# Nanobody design against an anti-sigma factor antagonist

Target, an anti-sigma factor antagonist: MTVSGVGVLPFEVREHASGQEVEISGRIDVRSVPDVRLLLHEVIDTGTGDVLLNLADAEIGDATGLGVLVEAFNRARRAGRRLAVVDMTDRTERLLRASRLERALVHRPAGDSASGAPTAATVAPLTA

Starting nanobody, numbered sequentially: EVQLVESGGGLVQPGRSLTLSCAASGFTFSIYGGGWYRQAPGKQRELVAAILLRRTAYADSVKGRFTISRDNAKNSIYLQMNSLRPEDTALYYCARIRSNNFERGPDYWGQGTQVTVSS

All structures and effects on binding were computed with a model rather than measured.

1. With I31->L + L53->T, predicted affinity decreased relative to the starting design, which remained the template. Binder I31 in CDR1 had only grazed target V13, T46 and G47, while binder L53 in CDR2 had rested against target L39 and E42. The variant could not be placed reliably. A shorter, more polar threonine may have covered target L39 less well, but the two replacements were not separated.

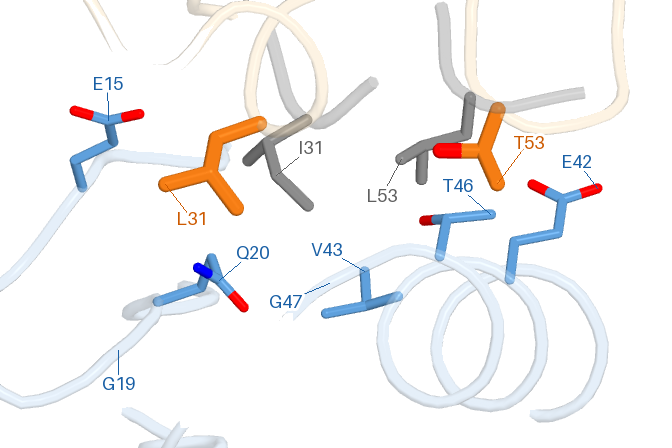
I31->L + L53->T overlaid on the template's pose near target Q20, E42, V43 and T46, with old side chains gray, new ones orange and target residues blue. These views use one predicted model apiece and draw its polar contacts as dashes; the discussion ignores those that don't recur across predictions.

2. Y32->Q + T56->A + S99->Q ranked worse than the template. Binder S99 in CDR3 had hydrogen-bonded to the backbone of target F11, whereas binder Y32 and T56 had made only marginal contact. No dependable pose emerged. One possibility was that glutamine was too long for a spot so near the target's main chain.

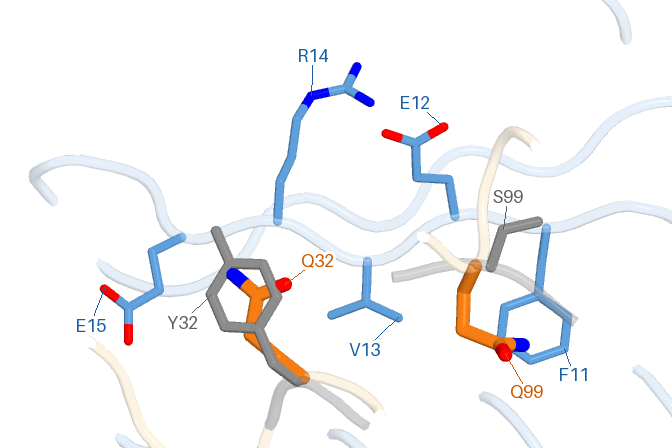
S99->Q + Y32->Q superimposed on the template's pose beside target F11 through E15.

3. T28->Y + A57->S gave a predicted loss. Binder T28 had lacked a consistent partner, and the methyl group of binder A57 had touched target V3. A hydroxyl may have suited that nonpolar contact poorly, although the variant's position was too uncertain to tell.

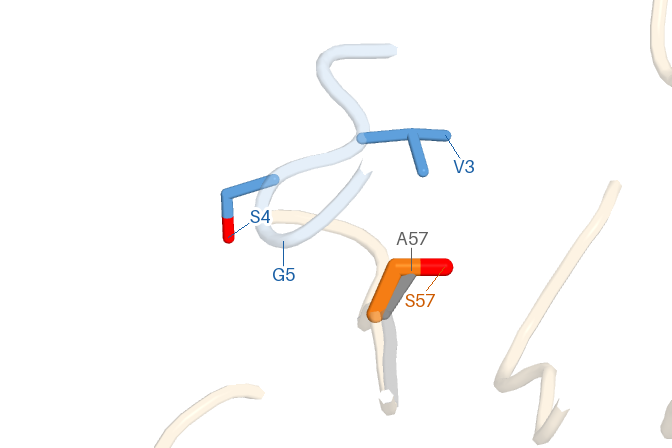
A57->S overlaid on the template's pose near target V3, S4 and G5.

4. Predicted affinity rose with R54->D + R98->Y + R104->K, and this variant became the template. Binder D54 lay against target L38, where the arginine had found no stable contact. Binder Y98 traded a salt bridge to target E12 for packing against it and kept the main-chain hydrogen bond with target V13. Binder K104 preserved the other salt bridge to target E12. One positive partner therefore seemed enough for that glutamate, though no single replacement could be credited.

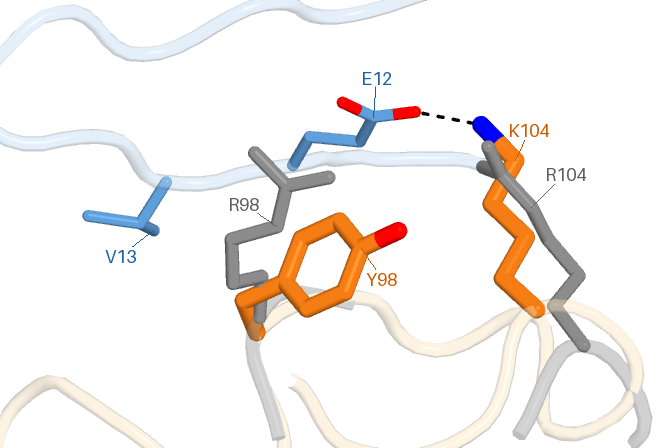
R98->Y + R104->K with target E12 and V13.

5. Y32->K + A57->N brought a large predicted loss. In the new template, binder Y32 had packed against target V13 and E15 and hydrogen-bonded to the latter's backbone and side chain. Binder A57 had merely brushed the target's first three residues. The variant had no trustworthy pose. Lysine might have paired with target E15, but it lacked the ring's broad packing surface, a plausible cost.

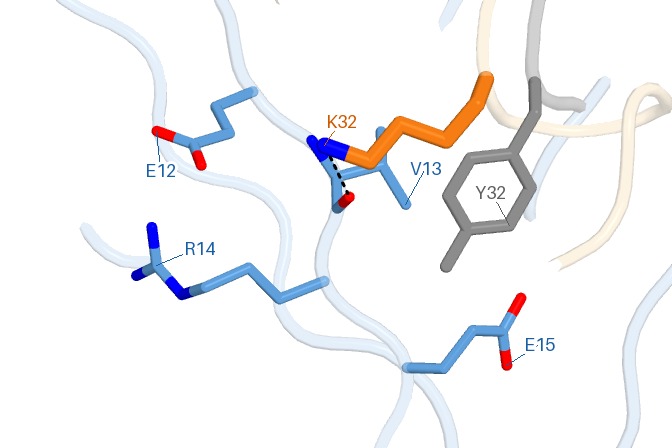
Y32->K with target E12, V13, R14 and E15.

6. After L53->V + A59->L + S99->M, predicted affinity fell sharply. Binder L53 had nestled among target F11, L38, L39 and E42, a largely hydrophobic patch. Binder S99 had bonded to the backbone of target F11, and binder A59 had made no lasting contact. The new arrangement was unresolved, so valine's shorter reach and methionine's bulk were only possible causes.

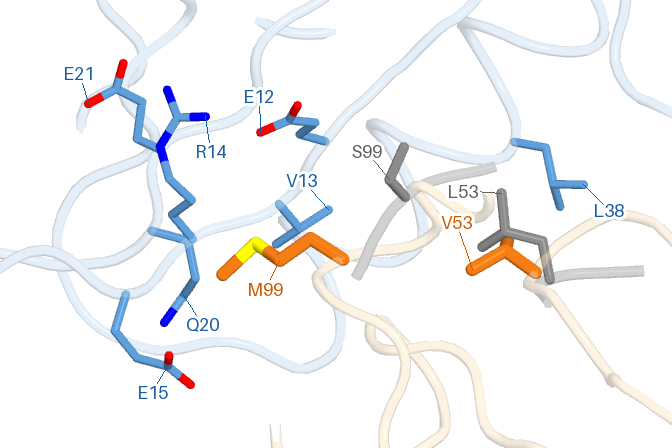
L53->V + S99->M placed on the template's pose, with target E12 through E15, Q20 and L38.

7. L52->F + N100->S produced a large predicted gain and was carried forward. Binder F52 met target F11 as the leucine had, now pairing two aromatic rings. Binder S100 kept the asparagine's hydrogen bonds and packing with target F11 but gave up target L9 and P10. Elsewhere, binder R55 reached target V8, and binder S99 lost its bond to target F11. A better fit around that phenylalanine, from either replacement or both, may have outweighed the lost contacts.

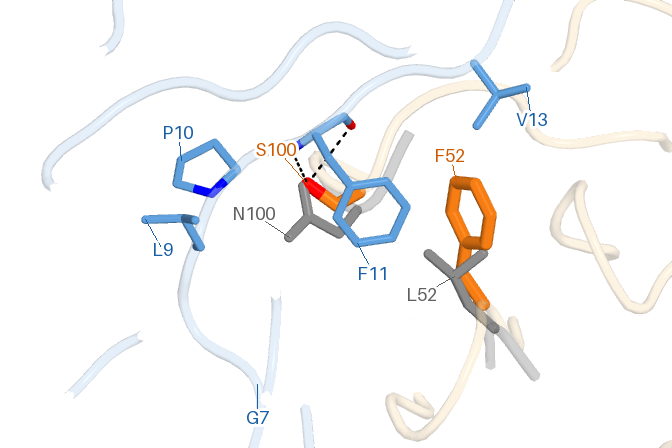
N100->S + L52->F with target L9, P10, F11 and V13.

8. The round with Y32->A + S99->N ranked far worse. Alanine at binder position 32 lost the packing against target V13 and E15 and the hydrogen bonds to the latter, and binder A57 came away from target V3. Binder N99 still touched target E12 and added a hydrogen bond to it. Removal of the ring seemed the likeliest cause, and the new bond did not compensate.

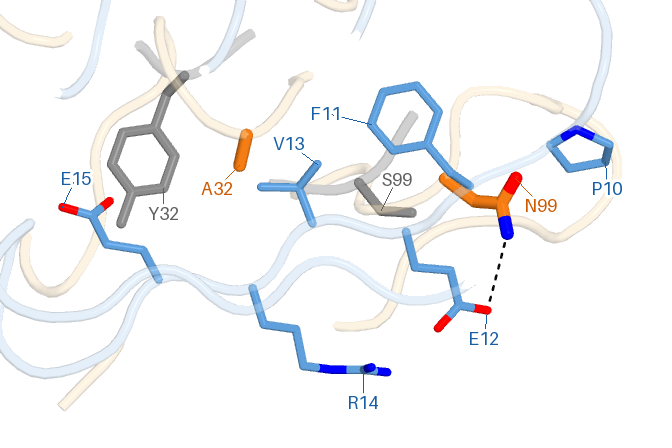
S99->N + Y32->A with target P10 through E15.

9. D54->R + Y98->R + S100->N restored three starting residues, and predicted affinity decreased steeply. Binder R54 turned a like-charge pairing with target D35 into a salt bridge, binder R98 bridged to target E12, and binder N100 regained target L9 and P10. These apparently favorable contacts did not explain the result. The one visible liability was the positive charge of binder R98 near target R14.

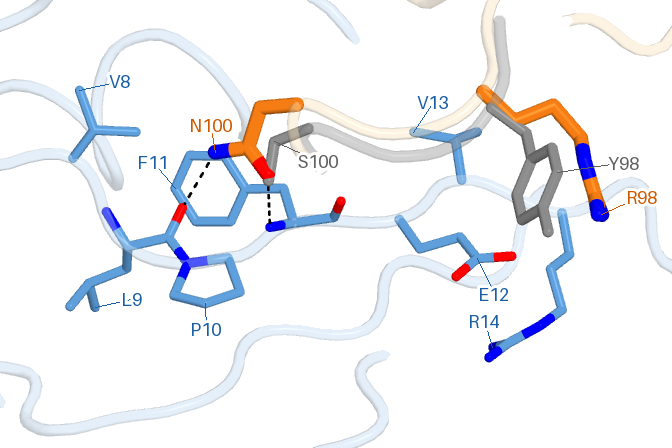
S100->N + Y98->R with target V8 through R14.

10. A large predicted loss followed S100->R + F102->L. Binder R100 kept the main-chain pairing with target F11, reached target V8 and L9, and formed a salt bridge with target D35. However, it lost serine's additional hydrogen bond to the backbone of target F11. Binder L102 still touched target V3. Arginine may have been too bulky here, or leucine may have covered the valine less fully than phenylalanine.

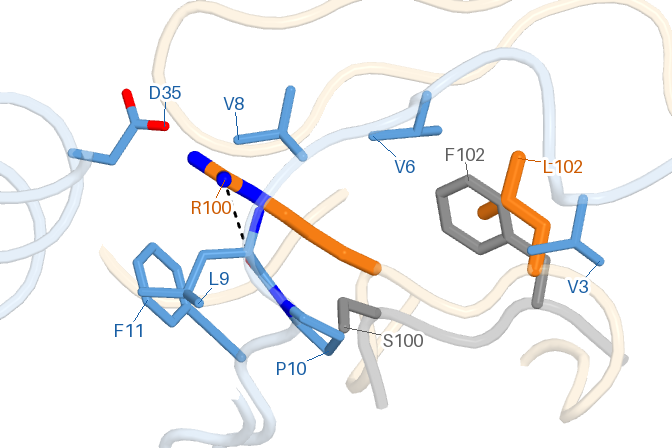
S100->R + F102->L with target V3, V8, L9, F11 and D35.

11. With Y32->L + D54->R, predicted affinity fell markedly. Binder L32 retained packing against target V13 and E15, without tyrosine's flat ring or hydrogen bonds. Binder R54 again bridged to target D35 while touching target L38. Either replacement could have been responsible, but this salt bridge had now appeared in two variants that ranked far worse.

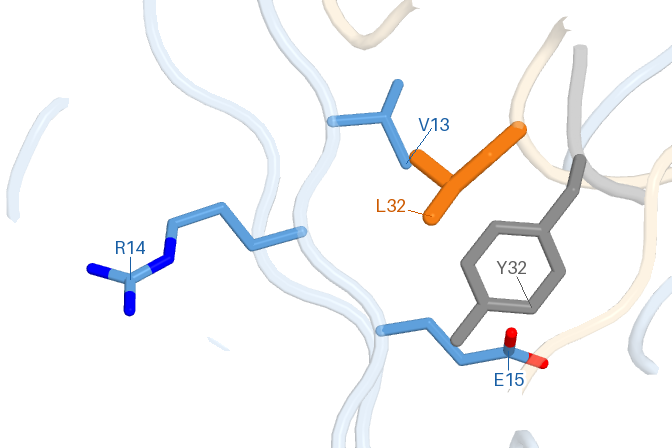
Y32->L with target V13, R14 and E15.

12. I31->Y + Y32->F increased predicted affinity and gave the next template. Binder Y31 kept isoleucine's contacts with target V13, V43 and T46 and extended to target Q20, E42 and G47, while binder S30 settled against target T46. Binder F32 lost the hydrogen bonds to target E15 but lay along target V13, R14 and E15. This suggested that the ring mattered more than the hydroxyl at position 32, and that a larger ring-bearing residue at 31 filled the space between the target's strands and helix.

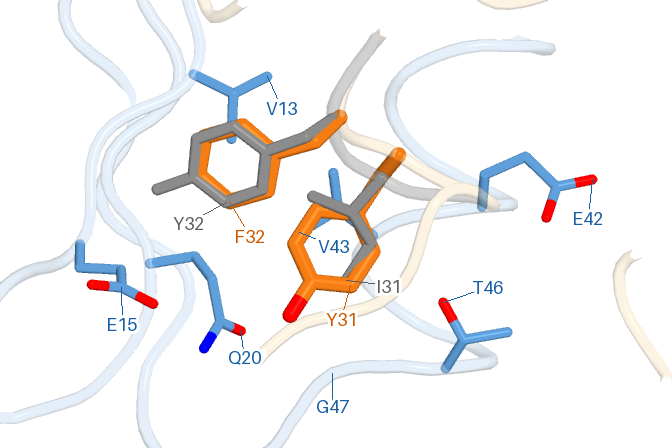
I31->Y + Y32->F with target V13, E15, Q20, E42, V43 and T46.

13. S30->R + D54->T ranked far worse than the template. Binder S30 had touched target T46, and binder D54 had rested on target L38 close to target D35. The variant could not be positioned with confidence, leaving the cause open. Removing the like-charge pairing was not enough to make this combination favorable.

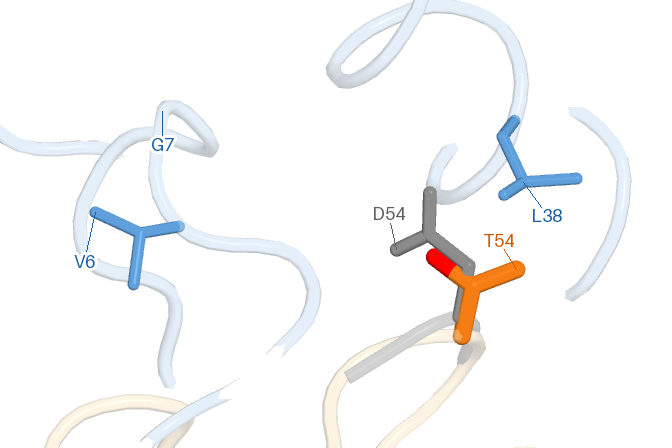
D54->T with target V6, G7 and L38.

14. Y31->I + Y98->R + S100->N led to a predicted loss. Binder I31 no longer reached target Q20, E42 or G47. Binder R98 recovered its salt bridge to target E12, and binder N100, S99 and S30 gained hydrogen bonds. As in round 9, extra polar contacts accompanied a worse rank, perhaps because the tyrosine packing they displaced was worth more.

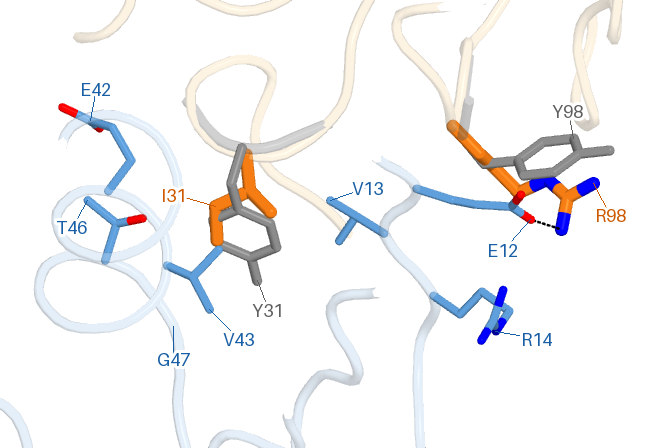
Y31->I + Y98->R with target E12, V13, R14, E42, V43 and T46.

15. Predicted affinity decreased greatly with Y31->R + L53->I + R55->V. Binder R31 formed a salt bridge with target E15 and engaged target Q20, but left target V13 and the helix. Binder I53 lost target L38, and binder V55 only skimmed the surface where arginine had packed against target G7. Binder F32 also lost target R14. Reduced packing at several positions probably outweighed the new charge pair.

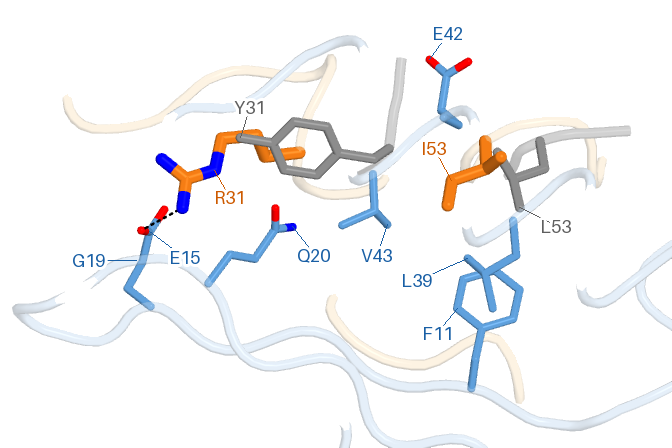
Y31->R + L53->I with target F11, E15, Q20, L39, E42 and V43.

16. Y58->W + Y98->L ranked worse, leaving the template unchanged. Both binder positions kept their main-chain hydrogen bonds, to target T2 and V13 respectively. Binder W58 added packing against target T2 and S4, and binder L98 still touched target E12. These local contacts did not account for the result. Indirect shifts may have contributed, since binder F32 lost target E15 and binder K63 lost target T2.

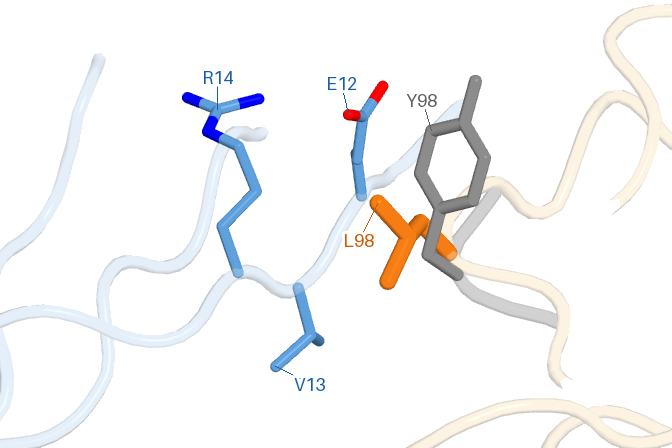
Y98->L with target E12, V13 and R14.

The best design came from round 12 and ranked far better than the start, with a confidently predicted interface. It carried I31->Y + Y32->F + L52->F + R54->D + R98->Y + N100->S + R104->K.

Final nanobody: EVQLVESGGGLVQPGRSLTLSCAASGFTFSYFGGGWYRQAPGKQRELVAAIFLDRTAYADSVKGRFTISRDNAKNSIYLQMNSLRPEDTALYYCARIYSSNFEKGPDYWGQGTQVTVSS

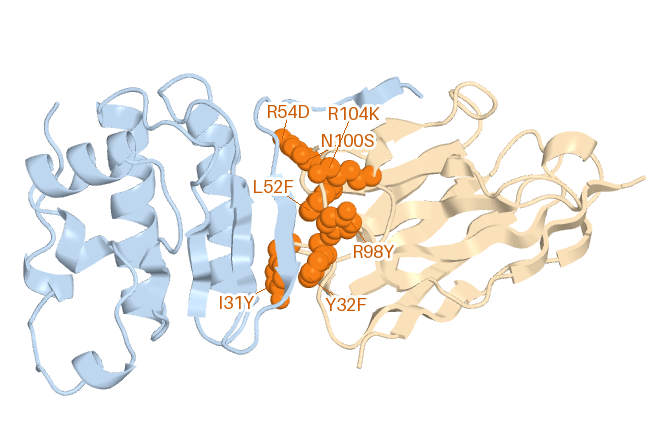
The whole final complex, with the target pale blue, the binder pale orange and side chains that differ from the start as orange spheres.

The predictions favored broad aromatic and hydrophobic packing supported by main-chain hydrogen bonds, although every round combined replacements, so preferences at single positions remained inferences. In CDR1, they favored two rings: binder Y31 spanning target V13, Q20 and the helix around V43, and binder F32 along target V13 to E15. In CDR2, they favored binder F52 against target F11 and a leucine at binder position 53 reaching target L38 and L39. Small, nonpolar binder A57 sat against target M1 and V3, flanked by binder T56 and Y58, whose backbones paired with target S4 and T2.

In CDR3, the preferred pattern was binder Y98 and a small S100 bonding to the main chain of target V13 and F11, with binder F102 on target V3. Binder K104 and R96 supplied positive partners for target E12 and E15.

The predictions disfavored combinations that removed the rings at binder positions 31, 32, 98 or 102, put a beta-branched residue at 53, made 57 polar, or enlarged S99 or S100. Every variant that introduced an arginine ranked worse, even when a salt bridge formed, and binder D54 was retained despite its closeness to target D35. On this target, modelled affinity appeared to follow shape and packing more than added charge pairs.